Nanobody replacements against a PqqD family protein

Target, a PqqD family protein from Sphingobacterium: MKLRTDLSLRRFGNGYIIVDPGQGQQDISKIYTFNETAVQVWIELQGKEFNVDSVLAVLLDNYEVEEDVAEEDAVRLVKQFEKQGLLF

Starting nanobody, numbered sequentially along its chain: QVQLVESGGGLAQAGGSLRLSCAASGRLSSNTVYAWFRQPPGKEREFVAAGNFGGGSTYYADSVKGRFTISRDNAKNTVYLQMNSLKPEDTAVYYCAAQDLSDSDDIYGPEYWGQGTQVTVSS

Backbone model:
């Protein structure tokens, strides 16, 4: 799977925001708010083919977290990317 | 359940002003992001402005920057869009949206939308 490459993060309060300008379909400019974990994964995996294990590696490399917790977090974050239409 | 209700739309002359209101009912946290979107006739819905009032941040589309101001009245649980120096290209249905950042997700999209209020700017 790959992250969309047409979106840019912007600092916004205590987190980050992405404004999706839309793609010329009936759908629709959107706004996404990311926490620090989502930002770290977004930056590290931008432009790369990845899977859930790729996300797991980013979490383990950047945070003090148990492997089983990081596996759950990685699965959840990938599902959020899919739900929000952030993959292509 | 949270409901958003827009008001304050109507007819304005070019160069004029309007103030839109978005009244929120129900429970929204201090970490809620509010946004205004608009849909011009025959066009896609586009971003206008966003505010994170707990963190004191605002962000504007380039087409409205310096003319529009998003703000909040904490006492009334109401978000405003002050629209100054209106242009005919500002004609659209304006939507209020909210993202409540209090759940366990790492990524948030707009959860709540109003039904929209029409703004028409004549030359």
């Amino acid at each position: 799977m790959k992250l969309r490459t047409d979106l840019s993060l912007r600092r916004f309060g205590n987190g980050y925001i992405i404004v999706d300008p839309g793609q010329g379909q009936q759908d629709i400019s959107k706004i996404y708010t990311f926490n620090e974990t989502a930002v770290q994964v977004w930056i590290e995996l931008q432009g790369k083919e990845f899977n859930v294990d790729s996300v797991l590696a980013v979490l383990l490399d950047n945070y003090e977290v148990e492997e089983d917790v990081a596996e759950e977090d990685a699965v959840r974050l990938v599902k959020q990317f899919e739900k929000q239409g952030l993959l292509f | 359940q949270v409901q958003l209700v827009e008001s304050g739309g109507g007819l304005a002359q070019a160069g004029g002003s309007l103030r839109l209101s978005c009244a929120a009912s129900g429970r929204l946290s201090s970490n809620t992001v509010y946004a205004w979107f608009r849909q011009p006739p025959g066009k896609e819905r586009e971003f206008v402005a966003a505010g994170n009032f707990g963190g004191g941040s605002t962000y504007y589309a380039d087409s409205v920057k310096g003319r529009f101001t998003i703000s909040r009245d904490n006492a009334k649980n109401t978000v405003y869009l002050q629209m100054n120096s209106l242009k005919p290209e500002d004609t659209a249905v304006y939507y209020c949206a909210a993202q409540d950042l209090s759940d366990s997700d790492d990524i948030y999209g707009p959860e709540y939308w109003g039904q929209g209020t029409q703004v028409t700017v004549s030359s």

All structures and binding outcomes here are computed from models of the complex, not measured.

Step 1. The binder's Leu101, in CDR3, rests against target Thr33. What does Leu101Ala do? Prediction: Predicted binding is stronger, and this design becomes the baseline. Ala101 has no lasting target contact, but binder Tyr108 now packs against Thr33, perhaps because the smaller neighbour leaves it room in this setting.

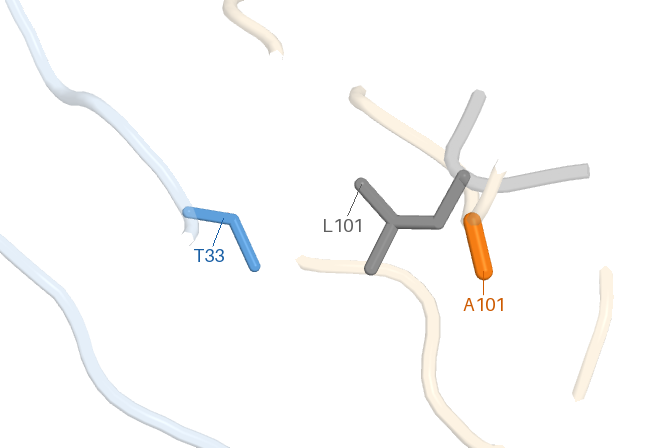
Leu101Ala, with the old side chain in gray, the new one in orange and target Thr33 in blue. Here and below, any dashes link polar atoms that lie close in one sampled model; the text counts only contacts that most of the models share.

Step 2. Binder Asp106, in CDR3, hydrogen-bonds to target Asn35 and Gln80 and touches Leu77. How does Asp106Trp fare? Prediction: It scores level with the baseline and is not kept. Tryptophan retains the backbone bonds and spreads onto target Thr37, Asp73 and Arg76. Losing the side-chain bond to Asn35 may offset the added packing.

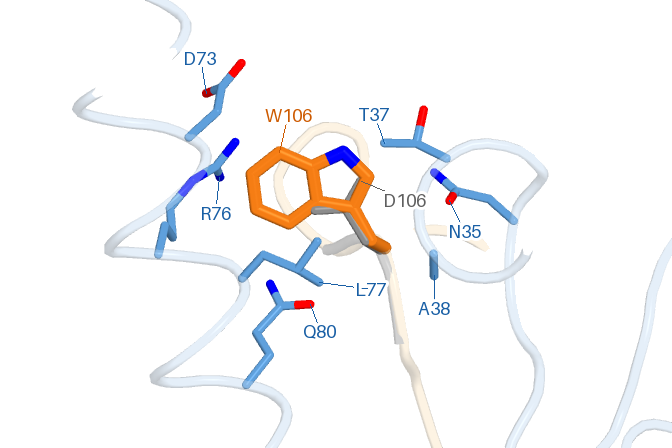
Asp106Trp among target Asn35, Thr37, Asp73, Arg76, Leu77 and Gln80.

Step 3. Binder Asp105, in CDR3, only grazes target Asn35 and Gln80. What follows from Asp105Leu? Prediction: The predicted effect is negative, so Asp105 stays. Leucine makes the same faint contacts, and a hydrophobic group with so little to bury against probably suits this spot less than an acid.

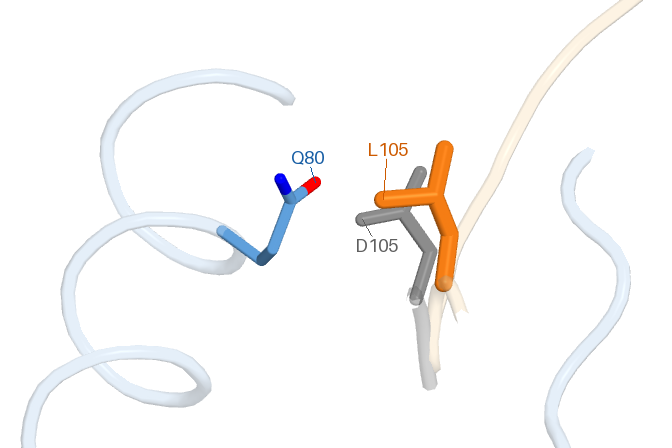
Asp105Leu beside target Gln80.

Step 4. What if Asp106Glu lengthens the binder acid that meets target Asn35, Leu77 and Gln80? Prediction: Predicted binding is essentially unchanged, and the baseline stands. Glutamate forms a salt bridge with target Arg76 but also approaches the negative Asp73, so attraction and repulsion may cancel.

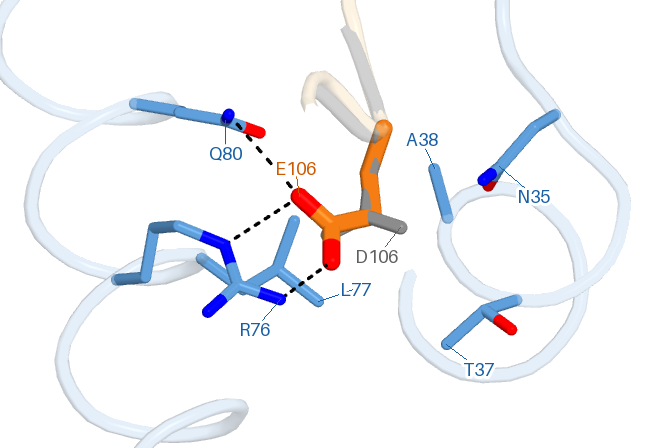
Asp106Glu with target Asn35, Thr37, Arg76, Leu77 and Gln80.

Step 5. Binder Tyr59, in CDR2, lies across Arg10, Phe12 and Val19 on the target's strands. What comes of Tyr59Asp? Prediction: The variant is expected to be a much weaker binder and is dropped. The complex cannot be modelled reliably, so its contacts are unknown. A short acid is probably a poor substitute for a ring on this largely nonpolar patch.

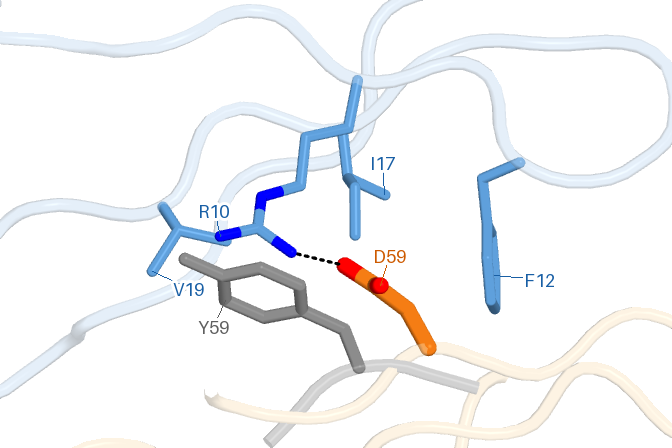
Tyr59Asp with target Arg10, Phe12, Ile17 and Val19.

Step 6. Binder Asp105 sits at the fringe of target Asn35 and Gln80. How does Asp105Glu compare? Prediction: It scores above the baseline and is carried forward. Glu105 brushes those residues and target Lys83, while binder Asp106 gains a hydrogen bond to Gln80. The longer acid may help the loop settle, though its own contacts explain little.

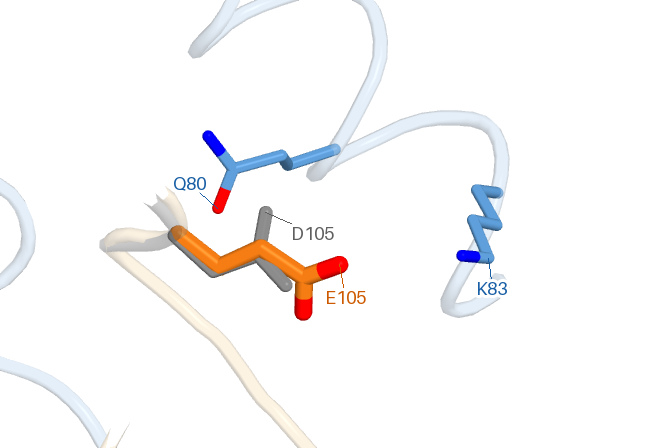
Asp105Glu near target Gln80 and Lys83.

Step 7. Binder Val33, in CDR1, touches target Phe12. In CDR3, Gln99 bonds to target Thr33, Ala101 has no steady partner, and Asp106 meets target Asn35, Leu77 and Gln80. What do Val33Leu, Gln99Trp, Ala101Leu and Asp106Trp do together? Prediction: Predicted binding is much stronger, and all four enter the baseline. Leu33 stays on target Phe12, Trp99 keeps the Thr33 bond and adds target Ile31, and Leu101 now reaches target Asn14 and Gly15. Trp106 covers target Asn35 and the helical Thr37, Asp73, Arg76, Leu77 and Gln80. Greater burial is a plausible cause, but no single replacement can be credited, and Asp106Trp alone was neutral earlier.

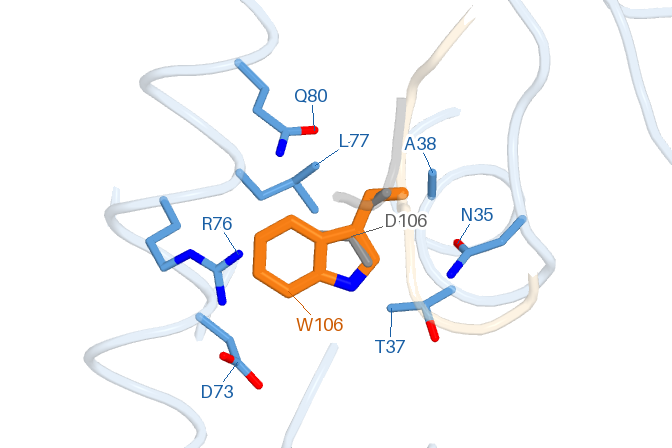
Asp106Trp amid target Asn35, Thr37, Asp73, Arg76, Leu77 and Gln80.

Step 8. Binder Tyr108, in CDR3, both leans on target Thr33 and pairs with its backbone. What is the effect of Tyr108Leu? Prediction: The predicted effect is strongly negative, so tyrosine remains. Leucine preserves the backbone bond but loses the packing, and some CDR1 and CDR2 contacts with target residues 12 to 14 disappear. The ring may help set the binder's orientation.

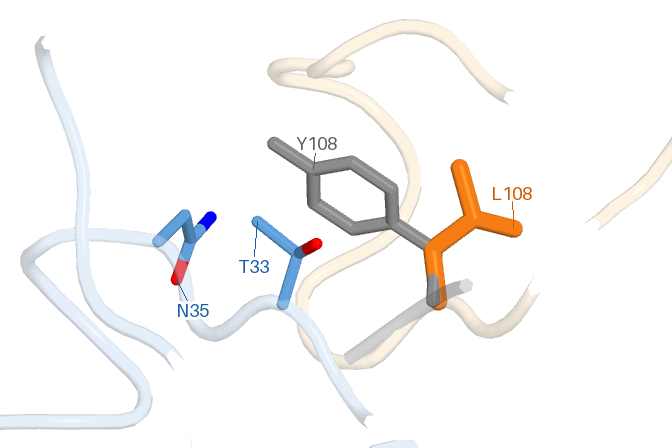
Tyr108Leu beside target Thr33 and Asn35.

Step 9. Binder Trp99 contacts target Ile31 and Thr33, binder Asp103 and Glu105 make backbone bonds to target Asn35, and binder Trp106 lies on the target's helices. What happens with Trp99Gln, Asp103Ser, Glu105Asp and Trp106Asp? Prediction: The design scores far below the baseline and is discarded. No dependable binding arrangement emerges. Removing both large rings may matter, but the four effects cannot be separated.

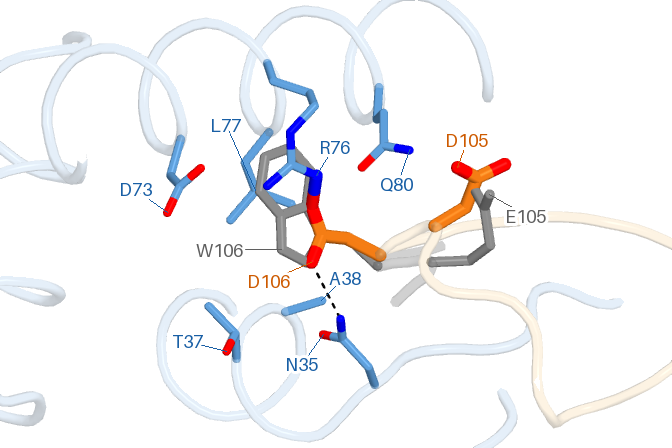
Trp106Asp and Glu105Asp with target Asn35, Asp73, Arg76, Leu77 and Gln80.

Step 10. Binder Ala50, in CDR2, touches target Phe12. What does the bulkier Ala50Ile bring? Prediction: The predicted effect is neutral, and alanine is retained. Isoleucine also reaches target Ile17 and Ile31, but other binder contacts with target Gly13 and Asn14 are lost, possibly an even trade.

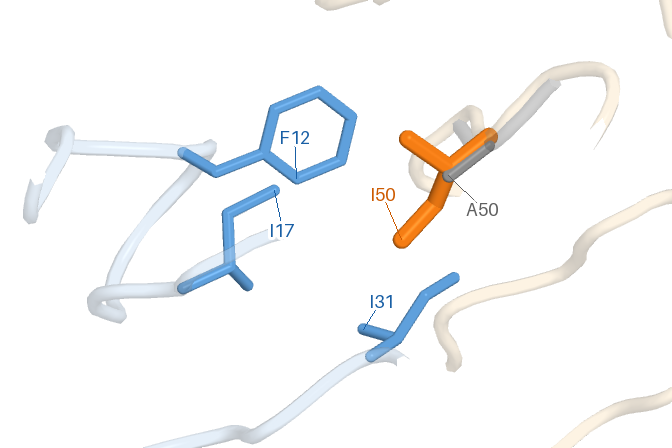
Ala50Ile with target Phe12, Ile17 and Ile31.

Step 11. Binder Leu33 sits against target Phe12. How does the polar replacement Leu33Asn fare? Prediction: This is expected to be a weaker binder, so Leu33 stays. Asparagine still meets Phe12 and adds a hydrogen bond to target Thr33, while CDR3 loses contacts with target Gly15 and Asn35. A nonpolar partner probably suits the phenyl ring better.

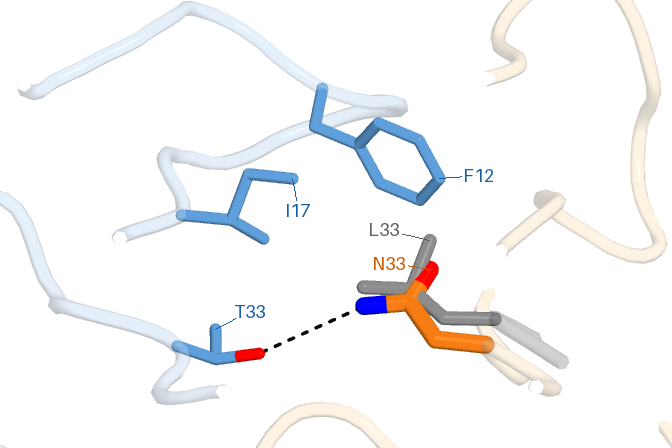
Leu33Asn near target Phe12, Ile17 and Thr33.

Step 12. Binder Gly109, in CDR3, scarcely reaches target Ile31. What results from Gly109Leu? Prediction: Predicted binding is far weaker, and glycine is kept. Leucine contacts target Tyr32 and Gln84, but several CDR1 and CDR2 contacts with target residues 12 to 14 vanish. The added bulk may shift the binder or disturb a loop shape that glycine permits.

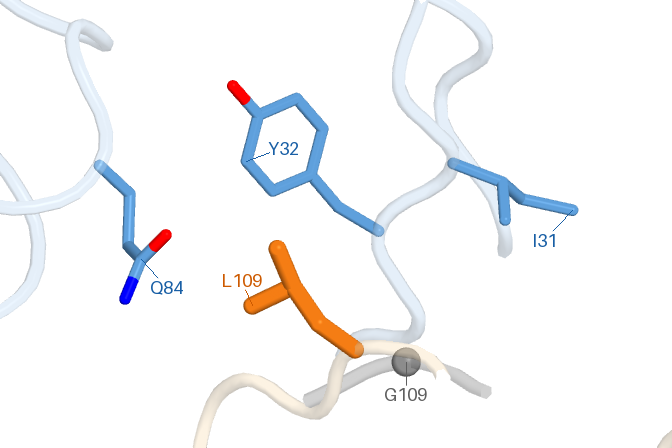
Gly109Leu with target Ile31, Tyr32 and Gln84.

Step 13. Binder Leu101 nestles against the target loop at Asn14 and Gly15. What about Leu101Met? Prediction: It scores below the baseline and is set aside. Methionine only skims Gly15, and binder Asn31 and Asn52 lose contacts with the same loop. Branched leucine may fit there better than a flexible chain.

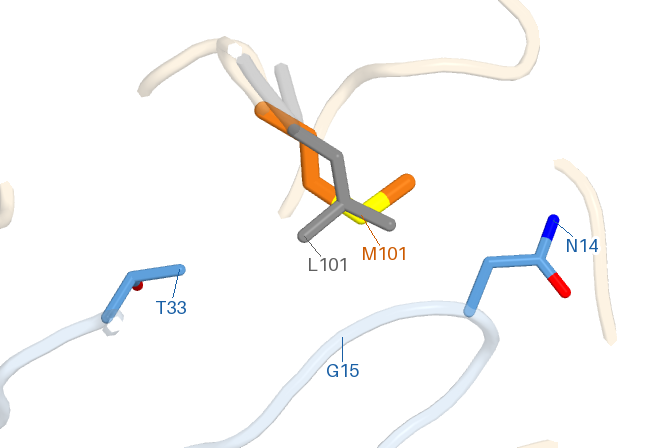
Leu101Met near target Asn14, Gly15 and Thr33.

Step 14. Binder Gly51, in CDR2, has marginal contact with target Phe12. What does Gly51Ala change? Prediction: Predicted binding is about the same, so the baseline holds. The methyl group adds little contact, and binder Asn52 exchanges packing against target Gly13 for a bond to the Phe12 backbone, apparently without net benefit.

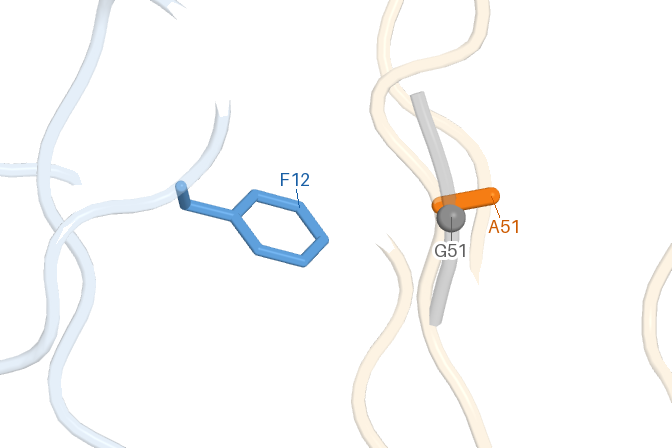
Gly51Ala beside target Phe12.

Step 15. Binder Glu105 makes a backbone hydrogen bond to target Asn35. How does Glu105Asp do on its own? Prediction: The predicted effect is negative, and glutamate remains. Aspartate gains a salt bridge with target Arg76, but binder positions 103 and 105 both lose their bonds to Asn35. Those bonds may be worth more than the charge pair.

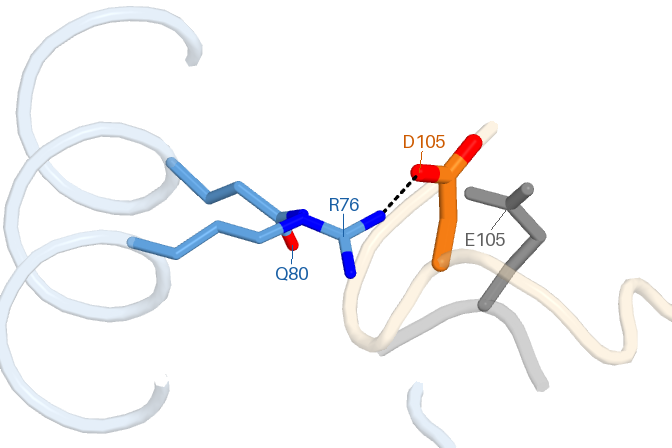
Glu105Asp near target Arg76 and Gln80.

Step 16. Target Phe12 is met by binder Leu33 and, faintly, by Thr58 of CDR2. Binder Asp103 bonds to target Asn35, and binder Tyr108 lies on target Thr33. What follows from Leu33Phe, Thr58Ser, Asp103Tyr and Tyr108Leu? Prediction: The combination is expected to be a far weaker binder and is not adopted. Phe33 adds contact with target Thr33 and Ser58 stays peripheral, while Tyr103 loses the Asn35 bond and Leu108 the Thr33 packing. Tyr108Leu was very costly alone and could account for much of the drop.

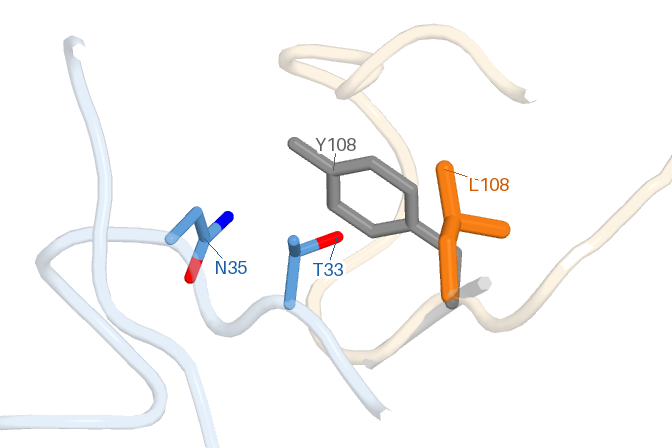
Tyr108Leu with target Thr33 and Asn35.

Step 17. Binder Asn52, in CDR2, touches target Gly13. In CDR3, Trp99 meets target Ile31 and Thr33, Glu105 bonds to target Asn35, and Trp106 covers the target's helices. What do Asn52Asp, Trp99Arg, Glu105Asp and Trp106Tyr yield? Prediction: Predicted binding is much weaker, and none is kept. Arg99 finds no stable partner. Asp52 moves onto target Phe12, Asp105 pairs with target Arg76, and Tyr106 keeps much of the helical packing and bonds to target Asp73. The loss at position 99 may contribute, though this step does not isolate it.

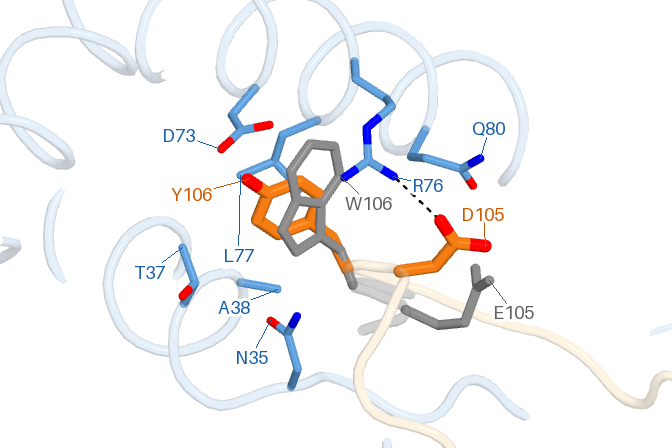
Trp106Tyr and Glu105Asp among target Asn35, Thr37, Asp73, Arg76, Leu77 and Gln80.

The best design overall comes from step 7. It differs from the start by Val33Leu, Gln99Trp, Asp105Glu and Asp106Trp, has a confidently modelled interface, and is expected to be a much stronger binder.

Its sequence: QVQLVESGGGLAQAGGSLRLSCAASGRLSSNTLYAWFRQPPGKEREFVAAGNFGGGSTYYADSVKGRFTISRDNAKNTVYLQMNSLKPEDTAVYYCAAWDLSDSEWIYGPEYWGQGTQVTVSS

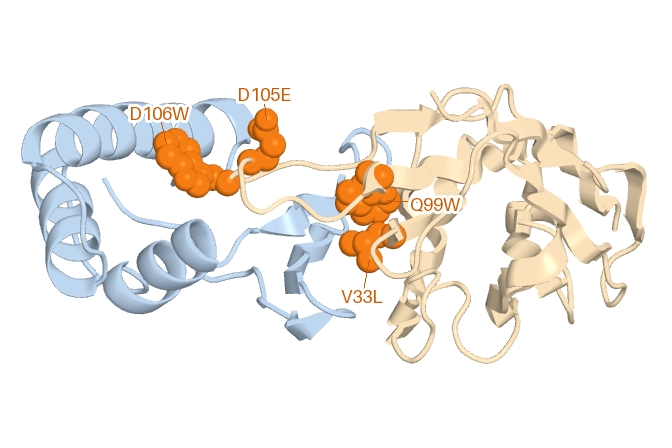
The final complex, with the target in pale blue, the binder in pale orange and the side chains that differ from the start as orange spheres.

What does this target want from a binder? The predictions favor a CDR3 that makes backbone hydrogen bonds with target Thr33 and Asn35 and surrounds them with large side chains. Binder Tyr108 appears to need its ring, and Ile107, never varied, sits against target Tyr32, Phe34, Phe81 and Leu86. Binder Trp99, Trp106, Leu33 and Leu101 are favored as a group, and position 105 prefers glutamate to aspartate or leucine. Around target Phe12 and Val19, the models favor an aromatic residue at binder position 59 and a nonpolar one at 33.

The predictions argue against leucine at binder positions 108 or 109, aspartate at 59, asparagine at 33 and methionine at 101. Extra contacts are not enough by themselves: neither a salt bridge to target Arg76 nor added packing that costs contacts with target Gly13 and Asn14 brings a predicted gain.